Mutations in a nanobody modelled against MutT

The target was the 8-oxo-dGTP pyrophosphatase MutT of Acinetobacter puyangensis: MIRHKVCPIVLKKNQARLDILLFQHPNAGIQLVKGTPDPDEDLIQAAARELWEESGLKVNPDSLHYLGEKIFSIVNQQWHFYYCESNENRMQWSWQTIDDHGHTFDFFWSDLHNIHQKMKDWKMHPVFSDVLLYIQKHFKQGHK

The starting nanobody, numbered sequentially along its chain, was: EVQLVESGGGLVQAGGSLRLSCVASGIDIGNSRMAWYRQPPGNERDWVATILRDDGMYADSVKGRFTVSRDNAKNTLYLQMNSLEPEDTATYYCWDKEANIWGQGTLVTVSS

In silico complex, binder last:
């Protein structure tokens, strides 16, 4: 049985640069926010809730736009991607999660255009590197 | 052993208010993530509101009219429903993420 995940992508435009929000997991490396929808929860609402729960950013579900979906067969998961543009002024922040381990996630912005080069220096599970390249491809081709 | 029990439903006129309660037993709701759902007659169960710590997130259909809160001393989750509309008619359920349990529901009927 395939498991469904939502991935709320947060973007920030700074003149010609497009930044993407990432975080440092204390043990697992650099990741994007993602999570499992609650029972009977609409996917777009799940994306907003996961962003709020994992990062402290509270966005209106109406500000989220569907980007697409991707199946990751090696982990038997189907990820549903949504994105929003943010006016968040913090360049970095820490957020403590409530979940099983109570981890502190350290959020930061990275240049999406240069993401392939940045990833060379990161500890990052291959699923997340595939996700970042999928996202980068979408916005490079979506100039229009 | 572990239980959520909703109460406070009933018949109310459109424009009226109700406060729903969800009393937990067998678990401490502390800072647990909890939610309210509703099931309109003959329809699927819809998300209404979620509480995380002391902050709430709401479905667009209820935003500005409903407020979720909790009283840890009473181990109780609340849903304050104002400016009720006939479309709010449903059985309301509370859900706890940690225990992954549901209450049995309380019926709210909003008459026009």
């Amino acid at each position: 049985m395939i498991r469904h995940k939502v991935c709320p992508i947060v973007l920030k435009k700074n003149q010609a640069r497009l930044d993407i929000l990432l975080f440092q997991h204390p043990n697992a490396g650099i990741q994007l926010v993602k999570g499992t929808p609650d029972p009977d929860e609409d996917l777009i609402q799940a994306a907003a809730r996961e962003l709020w729960e994992e990062s402290g950013l509270k966005v209106n579900p109406d500000s989220l736009h569907y980007l697409g979906e991707k199946i990751f067969s090696i982990v038997n998961q189907q990820w549903h991607f949504y994105y929003c543009e943010s006016n968040e002024n913090r360049m970095q922040w820490s957020w403590q999660t409530i979940d099983d381990h109570g981890h502190t996630f350290d959020f930061f912005w990275s240049d999406l255009h240069n993401i392939h080069q940045k990833m060379k220096d990161w500890k990052m599970h291959p699923v997340f590197s595939d996700v970042l390249l999928y996202i980068q491809k979408h916005f490079k081709q979506g100039h229009k | 052993e572990v239980q959520l029990v909703e109460s406070g439903g009933g018949l109310v006129q459109a424009g009226g208010s109700l406060r729903l309660s969800c009393v937990a037993s067998g678990i401490d709701i502390g800072n647990s993530r909890m939610a309210w759902y509703r099931q309109p007659p003959g329809n699927e169960r819809d998300w209404v509101a979620t509480i995380l710590r002391d902050d709430g997130m709401y479905a667009d259909s209820v935003k500005g009219r409903f407020t979720v809160s909790r009283d840890n001393a009473k181990n109780t989750l609340y849903l304050q429903m104002n400016s009720l509309e006939p479309e709010d008619t449903a059985t309301y359920y509370c859900w706890d993420k940690e225990a992954n349990i549901w209450g049995q529901g309380t019926l709210v009927t909003v008459s026009s």

All structures and effects on binding described here came from computation, not experiment.

The first trial changed binder Met57 to Phe in CDR2, where the methionine lay against Ala48, Arg49 and Trp52 of a target helix. The variant ranked higher and became the parent sequence. Phenylalanine met the same three residues, and its broad, rigid ring probably covered their nonpolar surfaces better.

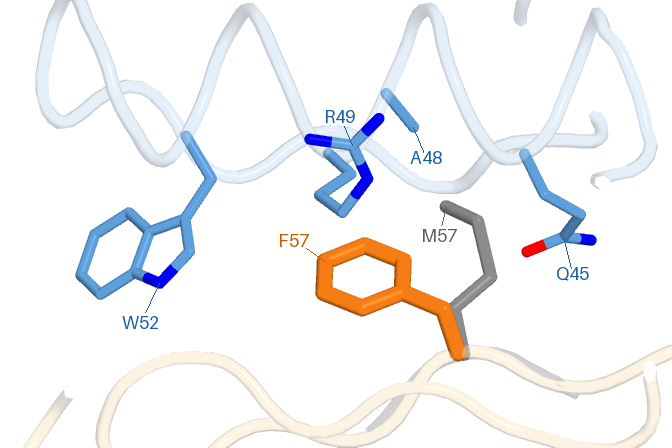
Met57 to Phe near target Gln45, Ala48, Arg49 and Trp52, with the old binder laid onto the new pose, the old side chain gray, the new one orange and target residues blue. Here and below, any dashes link polar atoms that lie close in one sampled model; the text goes by what most predictions agree on, which may be fewer bonds.

Binder Arg33 in CDR1 formed salt bridges with target Asp38 and Glu53 while resting against the like-charged Arg49. Mutating Arg33 to Asn brought a large predicted loss. The short, neutral amide only grazed these residues, and the missing charge pairs were the likely cause.

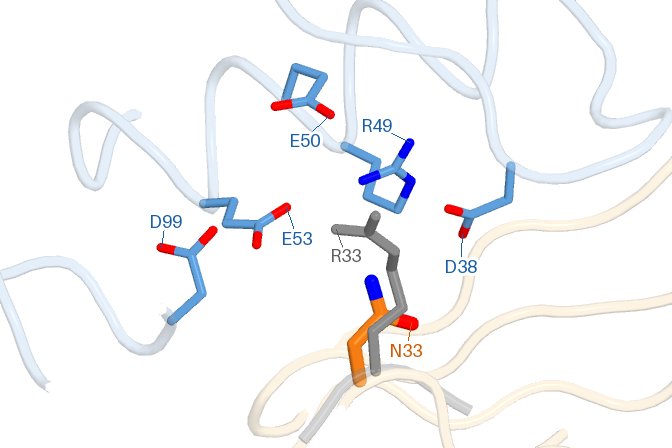
Arg33 to Asn beside target Asp38, Arg49, Glu50 and Glu53.

Next came Phe57 to Asp, replacing the binder ring that covered target Ala48, Arg49 and Trp52. This was predicted to diminish binding sharply. Aspartate held no lasting contact, the pose shifted, and binder Trp47 left target residues 40 to 42. A small carboxylate, costly to strip of water, apparently suited this patch poorly despite the nearby arginine.

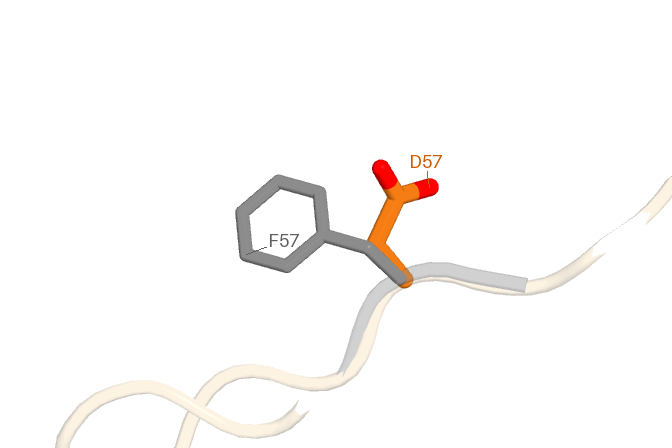
Phe57 to Asp, with the old binder laid onto the new pose and no target residue close enough to draw.

Binder Leu52, which nestled against target Trp52 and Glu53, was then changed to Gly. The variant ranked far lower. Its placement on the target was too uncertain to interpret, though removing the side chain entirely may have left a gap or loosened CDR2.

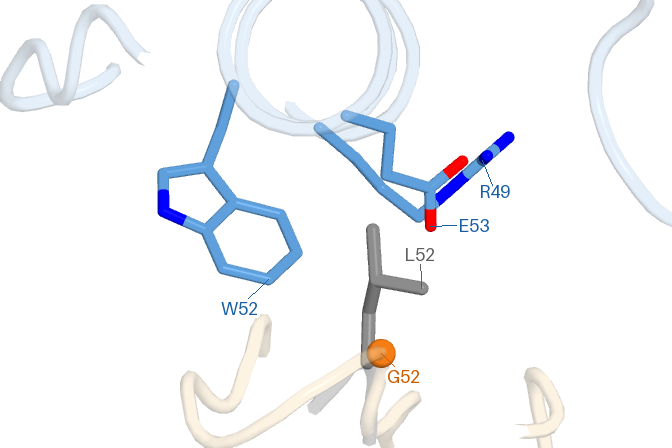
Leu52 to Gly near target Arg49, Trp52 and Glu53.

Arg33 to Leu put a hydrocarbon in place of the binder's partner for target Asp38 and Glu53. The mutation was expected to reduce affinity greatly. No reliable pose emerged, but leucine's inability to pair with either carboxylate was a plausible reason.

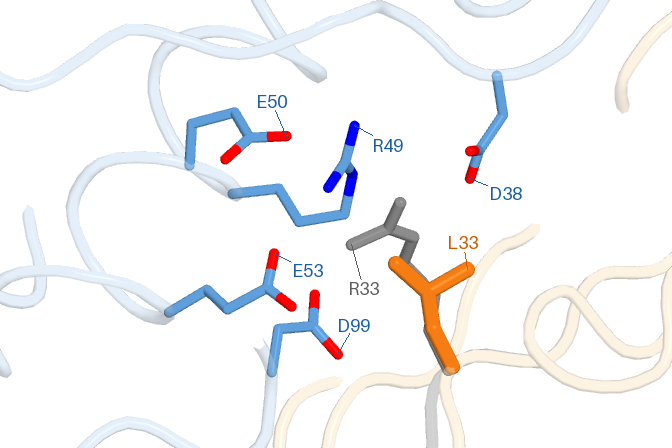
Arg33 to Leu, laid onto the earlier pose, near target Asp38, Arg49, Glu50 and Glu53.

In CDR3, binder Trp95 leaned on Asp38 and Pro39 of a target loop. With Trp95 changed to Gln, the nanobody was expected to be a much weaker binder. The modelled complex was uncertain, so any explanation was tentative, but aromatic rings often fit well against proline and glutamine offers no comparable face.

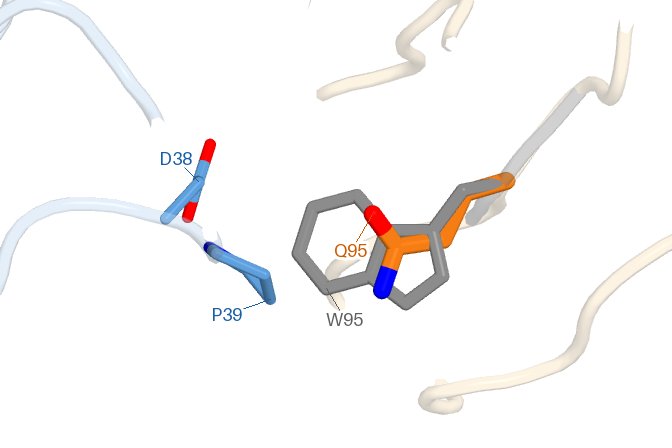
Trp95 to Gln, laid onto the earlier pose, beside target Asp38 and Pro39.

One trial combined Arg53 to Phe, Phe57 to Met and Tyr58 to Gly in the binder. Arg53 had touched target Trp52 and Ile98, Phe57 had covered Ala48, Arg49 and Trp52, and Tyr58 had brushed Gln45. The combination ranked lower. Phe53 met target Trp95 and Ile98, while positions 57 and 58 kept their partners. Undoing the first mutation may have contributed, but the three effects could not be separated.

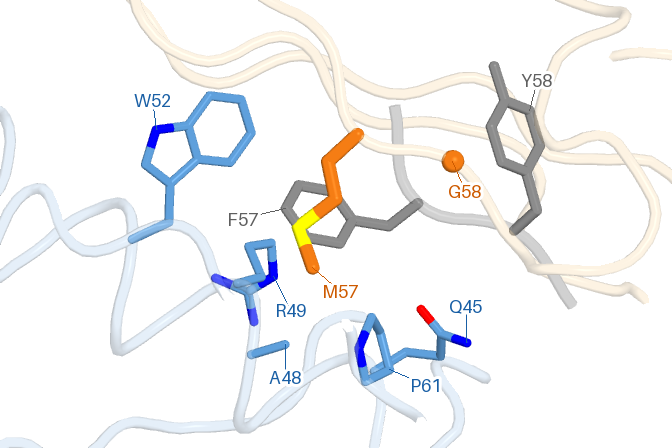
Phe57 to Met and Tyr58 to Gly near target Gln45, Ala48, Arg49 and Trp52.

Asp55 to Glu lengthened a binder side chain that hydrogen-bonded to target Trp52, lay against it and formed a salt bridge with Lys58. The result was a predicted gain, and the variant became the parent sequence. Glutamate gave up the hydrogen bond but kept the other contacts. The backbone of binder Leu52 now bonded to target Trp52, and binder Arg53 reached target Trp95. The extra methylene may have let the loop settle while preserving the charge pair.

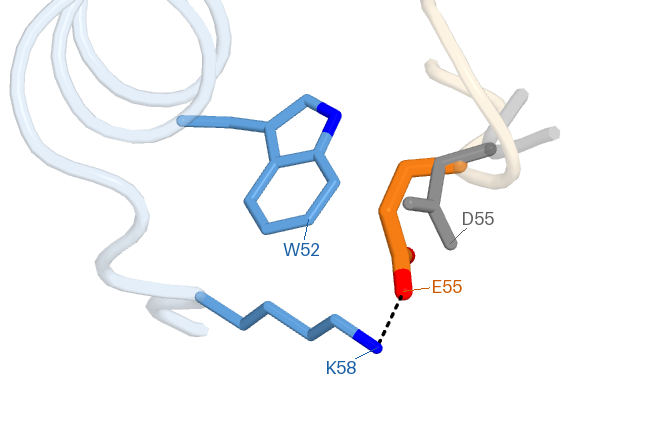
Asp55 to Glu beside target Trp52 and Lys58.

Changing binder Arg33 to Gly removed the side chain that bridged target Asp38 and Glu53. This was predicted to diminish binding, though not drastically. Glycine made no persistent contact, but binder Lys97 formed its own salt bridge with Asp38, perhaps making up part of the deficit.

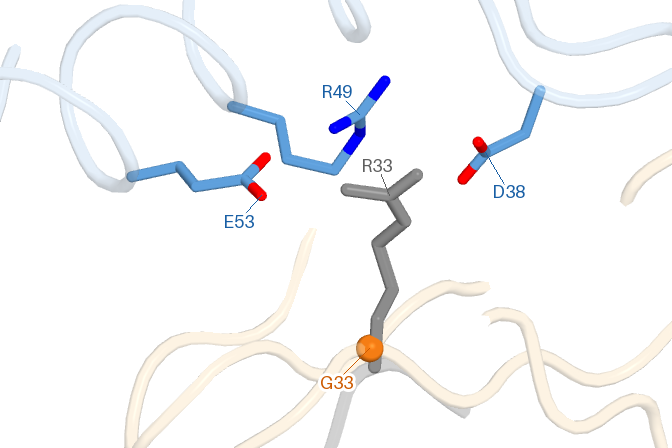
Arg33 to Gly near target Asp38, Arg49 and Glu53.

The next trial joined Met34 to His, Arg53 to Tyr and Lys97 to Arg. Binder Met34 had no regular target partner, and Lys97 only skimmed Asp38. Arg53 lay against target Trp52, Trp95 and Ile98 and hydrogen-bonded to the Gln96 backbone. The ranking was essentially unchanged, and the parent sequence was kept. Tyr53 retained only Trp52 and Ile98, positions 34 and 97 gained nothing, and binder Arg33 added a salt bridge to target Glu50. These shifts may have offset one another.

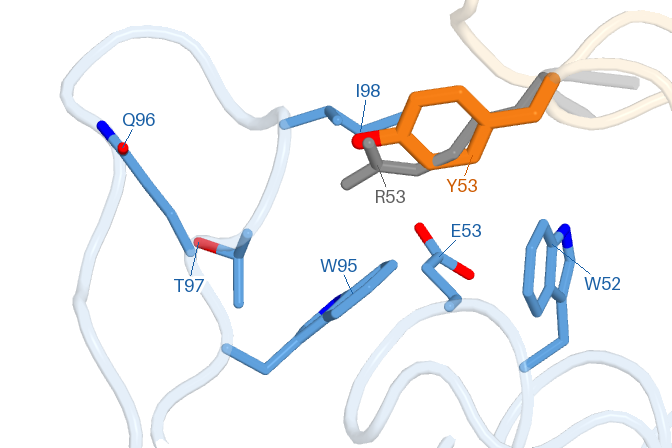
Arg53 to Tyr near target Trp52, Glu53, Trp95, Gln96 and Ile98.

Arg53 to Tyr was also tried with Ser32 to Thr and Leu52 to Ala. Binder Ser32 had no stable contact, Leu52 touched target Trp52 and Glu53, and Arg53 spanned Trp52, Trp95, Gln96 and Ile98. This set was expected to enhance affinity, and all three mutations entered the parent sequence. Thr32 remained uninvolved, while Ala52 kept the backbone bond to target Trp52 and met Arg49 and Glu53. Tyr53 fitted against target Trp52, Glu53, Trp95 and Ile98 and hydrogen-bonded to the Ile98 backbone. The smaller alanine may have made room for the ring, although no mutation was tested alone.

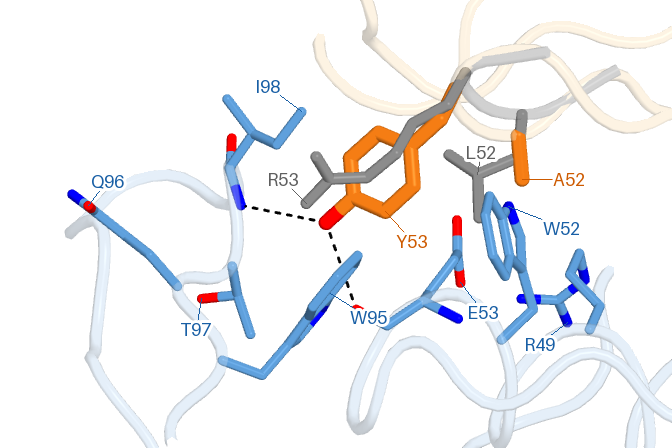
Arg53 to Tyr and Leu52 to Ala among target Arg49, Trp52, Glu53, Trp95 and Ile98.

Arg33 to Leu was repeated in this background, where the binder's arginine paired with target Asp38, Glu50 and Glu53. The variant ranked far lower. Leucine touched only Arg49, and binder Trp95 slipped off target Pro39. Nonpolar contact seemed a poor substitute for a positive charge among three carboxylates.

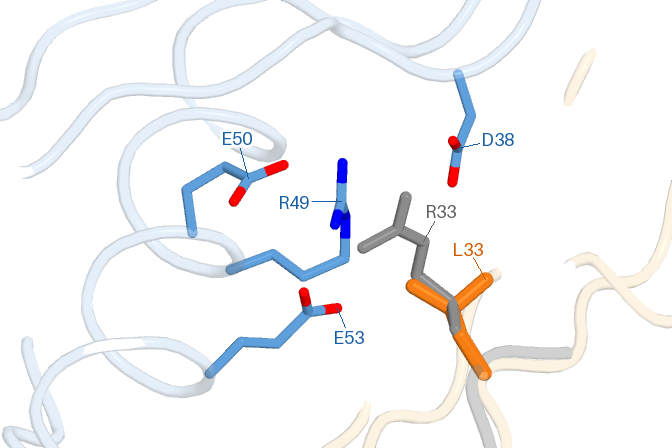
Arg33 to Leu beside target Asp38, Arg49, Glu50 and Glu53.

Another trial made Glu55 to Asp, Phe57 to Met and Glu98 to Ile together. Binder Glu55 had engaged target Trp52 and Lys58, Phe57 had covered Ala48, Arg49 and Trp52, and Glu98 had no consistent partner. A steep predicted loss followed. The pose was unreliable and revealed no cause. Two earlier gains had been reversed, but the isoleucine could also have mattered.

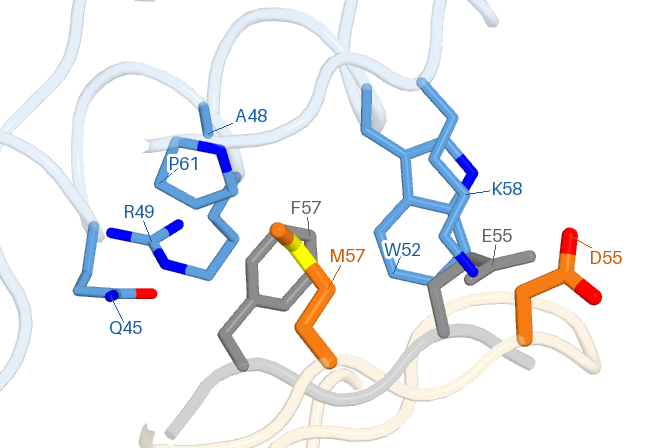
Phe57 to Met and Glu55 to Asp near target Ala48, Arg49, Trp52 and Lys58.

Binder Arg33, still paired with target Asp38, Glu50 and Glu53, was then mutated to Pro. The variant was expected to be a far weaker binder. Proline touched only target Ile98, and binder Asp46 came close to the like-charged target Asp40. The lost salt bridges probably mattered most, perhaps along with backbone strain.

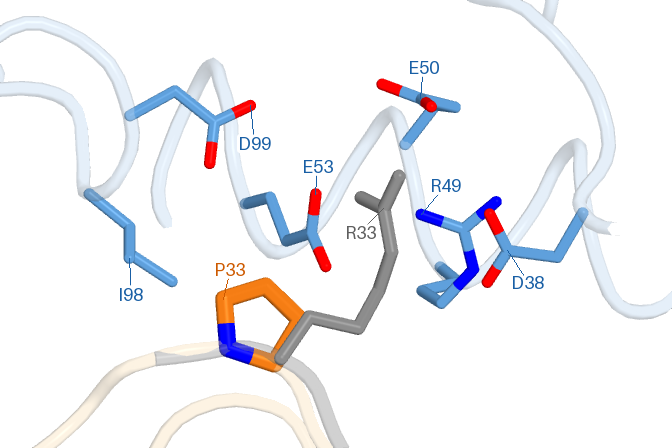
Arg33 to Pro near target Asp38, Arg49, Glu50, Glu53 and Ile98.

Ala59 to Thr added a hydroxyl where the binder made only glancing contact with target Asp42. Predicted binding stayed about level, and the mutation was not retained. Threonine did hydrogen-bond to Asp42, but such a bond may do little more than replace one with water.

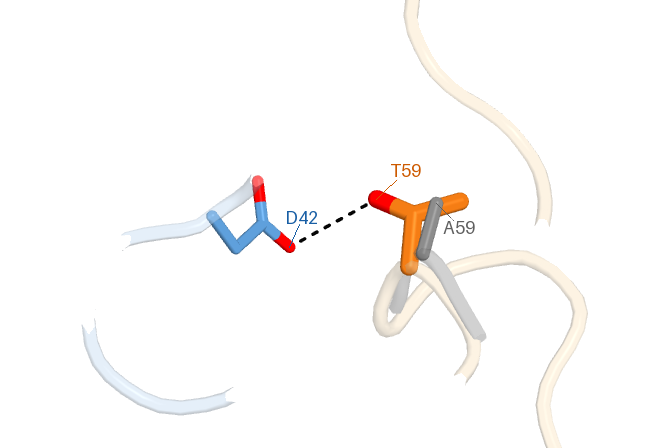
Ala59 to Thr beside target Asp42.

The best design carried Ser32 to Thr, Leu52 to Ala, Arg53 to Tyr, Asp55 to Glu and Met57 to Phe. It ranked far higher than the starting nanobody and had a confidently modelled interface.

Its sequence was: EVQLVESGGGLVQAGGSLRLSCVASGIDIGNTRMAWYRQPPGNERDWVATIAYDEGFYADSVKGRFTVSRDNAKNTLYLQMNSLEPEDTATYYCWDKEANIWGQGTLVTVSS

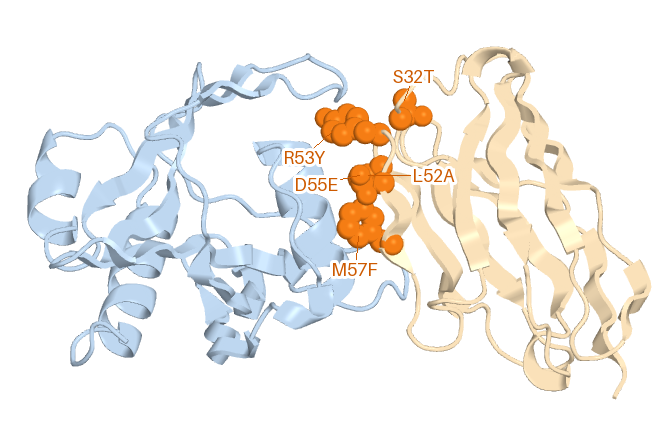
The final complex, with the target pale blue, the binder pale orange and side chains that differ from the start shown as orange spheres.

Overall, the predictions favored arginine at binder position 33, facing target Asp38, Glu50 and Glu53, over every neutral replacement tried. They favored aromatic surface at two other binder sites, Phe57 over target Ala48, Arg49 and Trp52, and Trp95 against the loop at Asp38 and Pro39. Binder Tyr37 and Trp47 also lined that loop but were never varied. At binder position 55, glutamate was preferred to aspartate for pairing with target Lys58. Binder Tyr53, set against target Trp52, Trp95 and Ile98, was favored only in company with Ala52 and Thr32. The changes to avoid were removing the charge at binder position 33, or placing glycine at 52, aspartate at 57 or glutamine at 95.